Minibinder variants against a bacterial hemerythrin domain-containing protein

An arginine in a loop of the target, a bacterial hemerythrin domain-containing protein, lay where the first and third helices of an 83-residue minibinder both reached it, with acidic and hydrophobic side chains alike. All structures and binding effects described here were computed, not measured.

Target sequence: MSAPTIIEYLEADHVRLRALLDQATAGNALDREAYAAFRGGLLRHIAIEEKLLFPAVQGARDGLRIDRGHALRIDHAALTSLLVPTPDHALCAEIRALLRVHDAKEEDEDGVYAECRRWLSAAQLERLGAEAAGYRQVRMAKHYDGPNVHRTAEDALRSARRMKRKP

Starting binder sequence: SEEELDEIFDDFVKRLNQLIDNARGNPEITPEELRRQVKKAHEKFKKKLKELVKKYDELEKEKKEAIEDAELLIYMLKEPDNN

That arginine was Arg139. The binder's first helix followed the target loop from there to His150, while its third helix met Arg136 and a helical surface that included Ile46, Ala47 and Thr80. The binder's tail lay by target Lys164. Each variant was made from, and compared with, the working design, meaning the highest-ranked sequence up to that point.

L72V made predicted binding much weaker. Leu72, in the binder's third helix, had rested against target Ala47 and Lys51, which the shorter valine hardly reached. The binder shifted, bringing its Leu77 against target Met163 and taking its Asp10 away from target Lys142. Leucine's reach probably helped seat the whole binder.

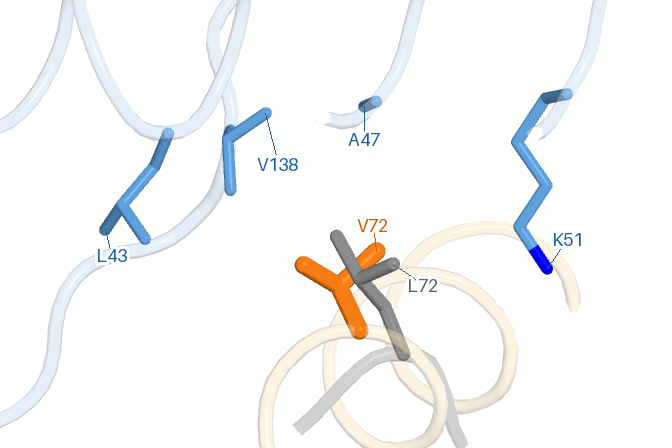
L72V is shown with the old side chain in gray, the new one in orange, and target Leu43, Ala47, Lys51 and Val138 in blue. Here and below, any dashes link polar atoms that lie close in one sampled model; the text counts only contacts that most of the models share.

M76L ranked higher and became the working design. In the third helix, leucine kept methionine's packing against target Ile46, His76 and Thr80 but dropped the contact with Glu50, while binder Pro80 eased away from target Lys164. A compact, less flexible hydrophobic side chain may have filled this patch at a lower entropic cost.

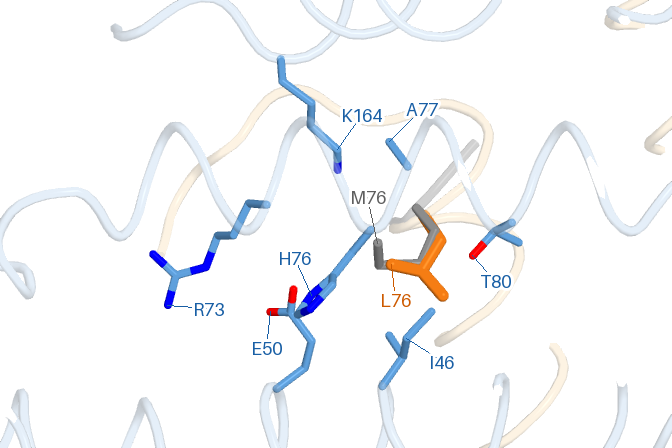
M76L is shown with target Ile46, Glu50, His76 and Thr80.

P80D left predicted affinity about the same and was not kept. Proline in the binder's tail had only grazed target Met163, Lys164 and Arg165, and aspartate was similarly detached. The neighboring binder Asp81 lost its hydrogen bond to target His70 without evident cost.

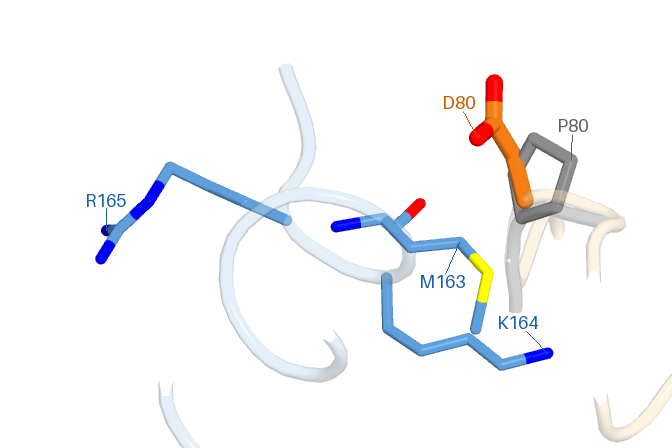
P80D is shown beside target Met163, Lys164 and Arg165.

With D21W, predicted affinity fell sharply. Asp21, in the first helix, had nestled against target Tyr144, Gly146, Pro147 and Asn148 and accepted hydrogen bonds from the backbone of Asn148 and Val149. Tryptophan found new packing on target Ser81, Val149 and His150 but lost those side-chain bonds. The loop apparently suited a small acceptor far better than a bulky ring.

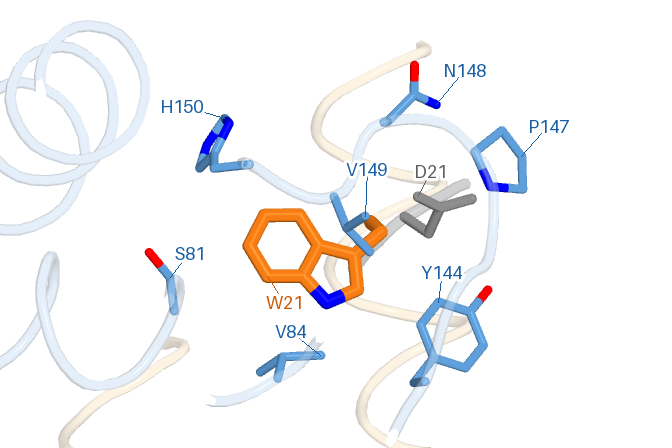
D21W is shown among target Ser81, Tyr144, Asn148, Val149 and His150.

R24A was expected to hurt binding. Arg24, in the first helix, had packed against target Asn148 and His150, hydrogen bonding to the backbone of the former and to the latter. Alanine retained only the packing on Asn148. A new hydrogen bond from binder Asp21 to target Tyr144 seemingly could not replace the long polar side chain.

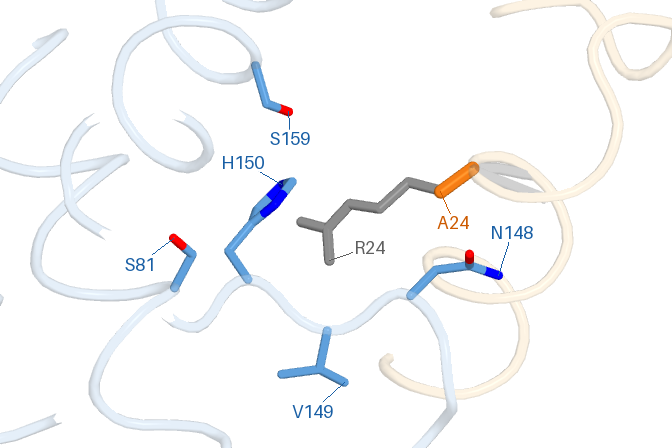
R24A is shown near target Asn148, Val149 and His150.

Y75D was predicted to be harmless, though it brought no gain and was set aside. This third-helix position bonded to target Lys164 through its backbone, which aspartate could do equally well. That may explain why it tolerated a negative charge close to target Glu50, along with lost packing between binder Asp81 and target Arg73.

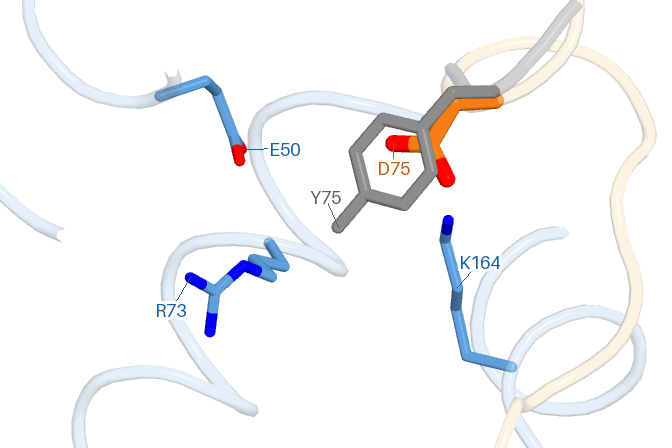
Y75D is shown with target Glu50, Arg73 and Lys164.

Predicted binding was stronger with D6Q, which joined M76L in the working design. Asp6, in the first helix, had formed a salt bridge with target Arg139. Glutamine instead hydrogen bonded to that arginine, lay against it, and also bonded to the backbone of target Met140. Its extra length and its ability to donate hydrogen bonds probably outweighed the lost charge pairing.

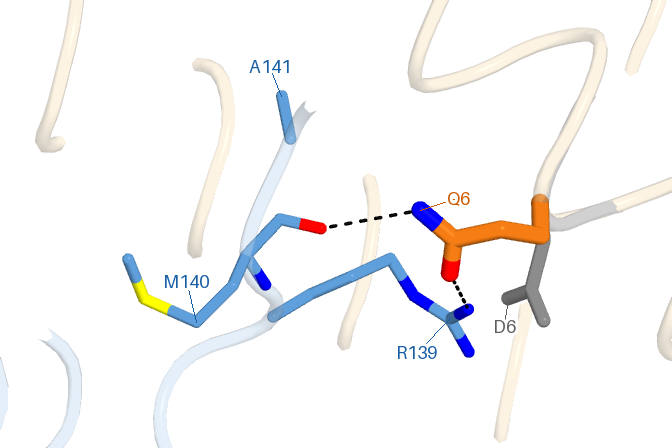
D6Q is shown beside target Arg139, Met140 and Ala141.

D69V ranked far lower. Asp69, in the third helix, had made a salt bridge with target Arg136 and a hydrogen bond to the backbone of Arg139, while touching Val138 and Arg139. Valine kept only the Val138 contact, and binder Glu65 and Glu68 lost bonds to Arg136 as well. The carboxylate appeared to hold this stretch of target loop against the helix.

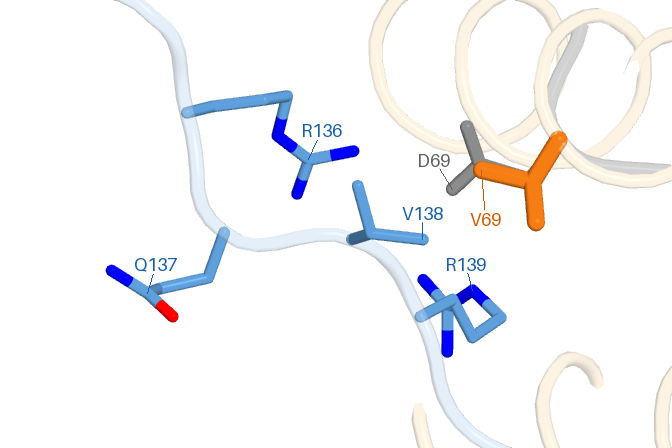
D69V is shown with target Arg136, Gln137, Val138 and Arg139.

L76K was predicted to be harmful, so leucine stayed. Lysine touched target Ala77 and Thr80 but gave up Ile46 and His76. Elsewhere the second helix gained contact with target Met163, while binder Asp10 lost its hold on target Lys142. A charged tip probably fitted poorly in a patch that had accommodated both methionine and leucine.

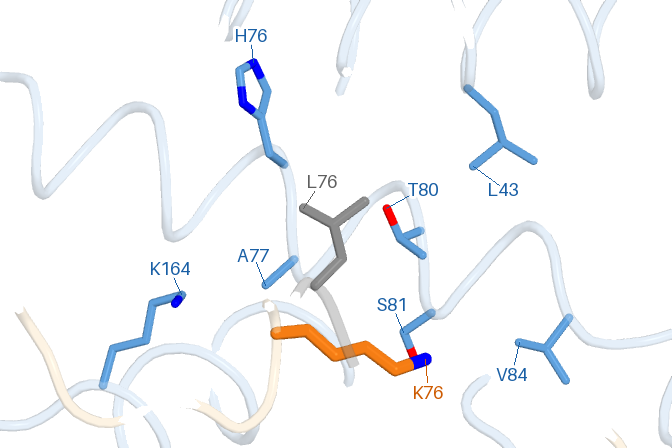
L76K is shown among target Leu43, His76, Ala77 and Thr80.

E68A made little difference to the ranking and was not carried forward. Alanine removed a salt bridge between the third helix and target Arg136, while the backbone of binder Asn83 gained hydrogen bonds to target Arg65 and Arg73. The bridge may have been dispensable because binder Glu65 and Asp69 also served Arg136.

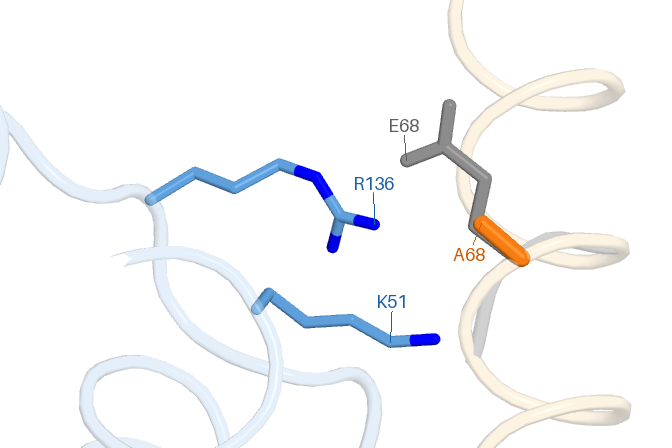
E68A is shown near target Lys51 and Arg136.

Predicted affinity held roughly steady with D81A, and the working design stayed as it was. Asp81, in the tail, had formed salt bridges with target Arg65 and Arg73 and hydrogen bonds with His70 and Lys164, whereas alanine made no lasting contact. The contacts did not explain why so large a loss cost so little.

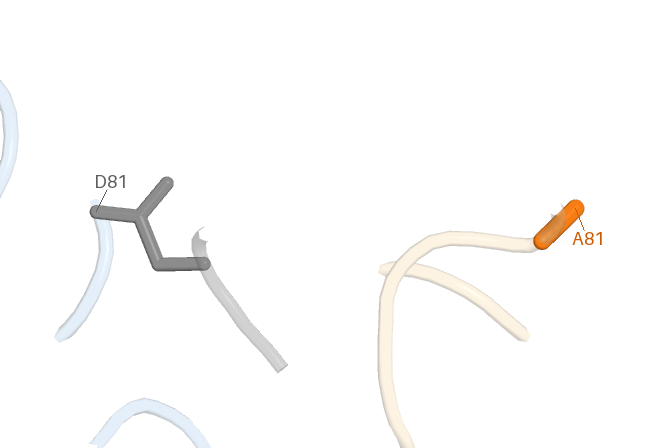
D81A is shown with the old binder laid onto the new pose and no target residue close enough to draw.

Q6M weakened predicted binding. Methionine only brushed target Met140 and Ala141, giving up glutamine's hydrogen bonds to Arg139 and the Met140 backbone. Target Arg139 exchanged its contacts with binder Glu2 and Leu5 for new ones with Glu65, Ala66 and Asp69. Since glutamine outranked both aspartate and methionine, its amide seemed to matter more than charge or length alone.

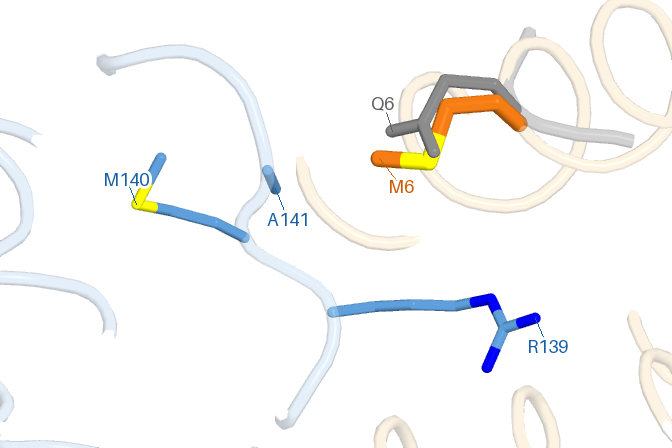
Q6M is shown with target Arg139, Met140 and Ala141.

K78V raised predicted affinity and was added to the working design. Neither lysine nor valine, at the end of the third helix, did more than skim the target around Met163. However, binder Leu34 and Arg35 gained contacts with Met163, and binder Asn17 with target Val84, while binder Phe9 and Leu76 lost some packing. The benefit was probably indirect, perhaps because removing a long, positive side chain let the second helix settle against this basic stretch of the target.

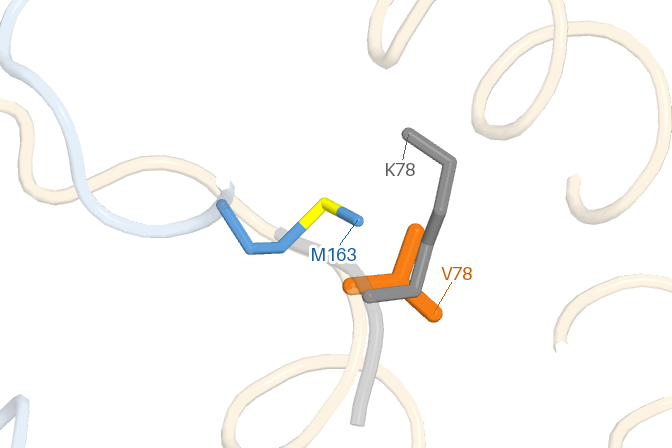
K78V is shown beside target Met163.

K14R ranked about level with the working design and was not adopted. Lysine and arginine at this first-helix position each made only glancing contact with target Tyr144, consistent with a conservative mutation at the edge of the interface.

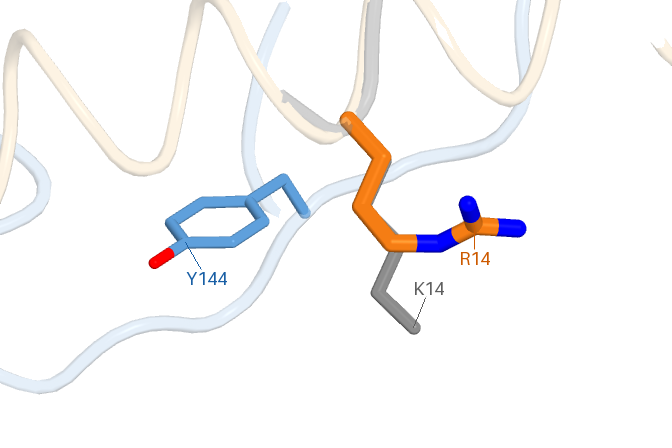
K14R is shown near target Tyr144.

L5Y was expected to hurt binding badly. Both leucine and tyrosine, early in the first helix, had minimal contact with target Arg139, and the only loss elsewhere was between binder Asn17 and target Val84. These contacts did not account for the size of the drop. The larger ring may have disturbed the binder's own packing.

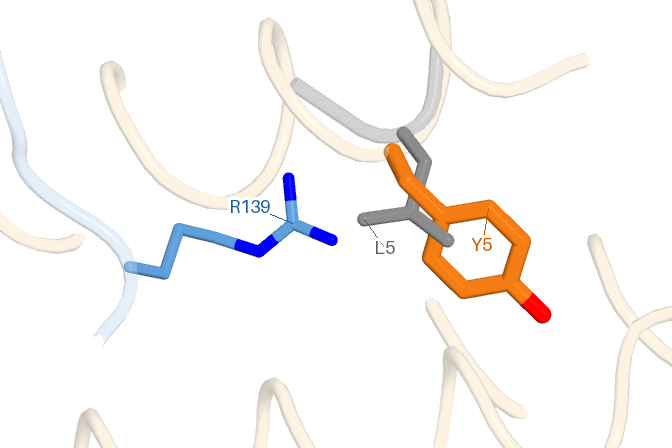
L5Y is shown with target Arg139.

P31D was predicted to be neutral and was left out. Pro31, in the second helix, had leaned on target Arg162, and aspartate formed a salt bridge with it while touching Met163. Binder Phe9 regained target Met140, but binder Leu34 and Asp81 lost packing on target Met163 and Arg73 respectively, so gains and losses may have canceled.

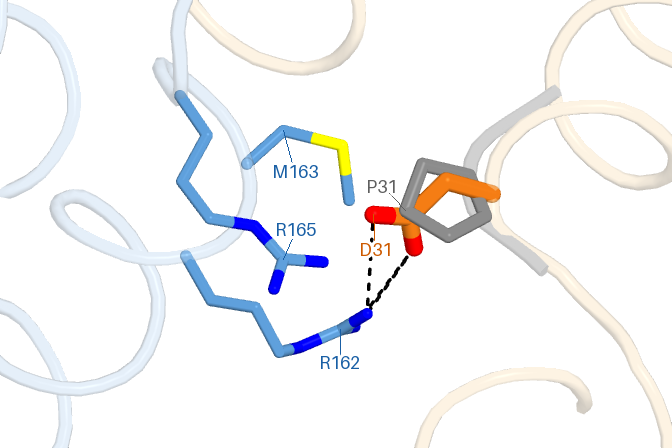
P31D is shown beside target Arg162, Met163 and Arg165.

P31L left predicted binding essentially unchanged, so proline remained. Leucine lay against both Arg162 and Met163 of the target, while binder Asp81 again lost its packing on target Arg73. With proline, aspartate and leucine ranking alike, this position appeared to have little preference.

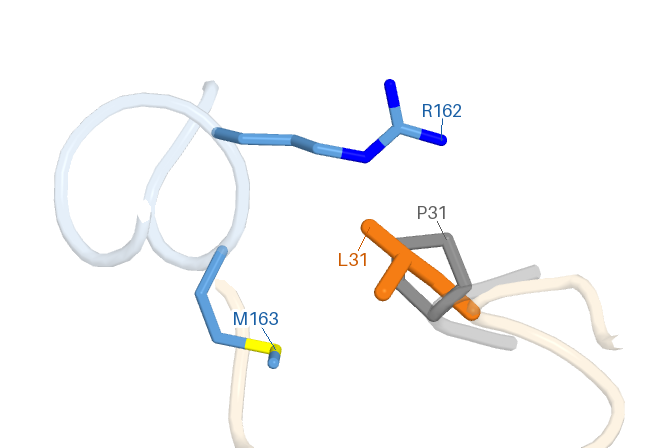
P31L is shown with target Arg162 and Met163.

The best design overall carried D6Q/M76L/K78V. It ranked far higher than the start, and its interface was predicted with confidence.

Final binder sequence: SEEELQEIFDDFVKRLNQLIDNARGNPEITPEELRRQVKKAHEKFKKKLKELVKKYDELEKEKKEAIEDAELLIYLLVEPDNN

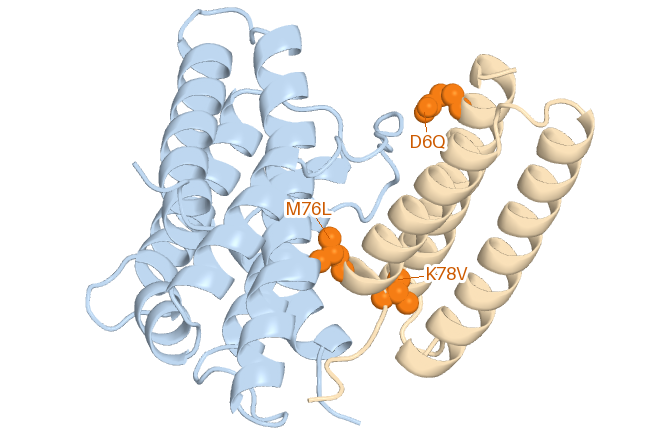
The whole final complex is shown with the target in pale blue, the binder in pale orange, and the side chains changed by D6Q/M76L/K78V as orange spheres.

The predictions favored a binder that met the target loop from Arg136 to His150 with polar side chains able to bond to its backbone. That meant glutamine at binder position 6, aspartate at 21 and 69, and arginine at 24. Against the target's helical surface they favored leucine, at binder position 72 by Ala47 and at 76 by Ile46 and Thr80. Valine was preferred to lysine at binder position 78, near target Met163.

The predictions disfavored nonpolar replacements for the loop-binding residues, a shorter side chain at 72, a positive charge at 76, and tyrosine in place of Leu5. Binder positions 14, 31, 68, 75, 80 and 81 tolerated the mutations tried without benefiting from them. Salt bridges alone were a poor guide on this arginine-rich site, since adding one at 31 or removing those at 68 or 81 hardly moved the ranking. Hydrogen bonds to the loop's backbone and well-fitted hydrophobic side chains appeared to count for more in predicted binding.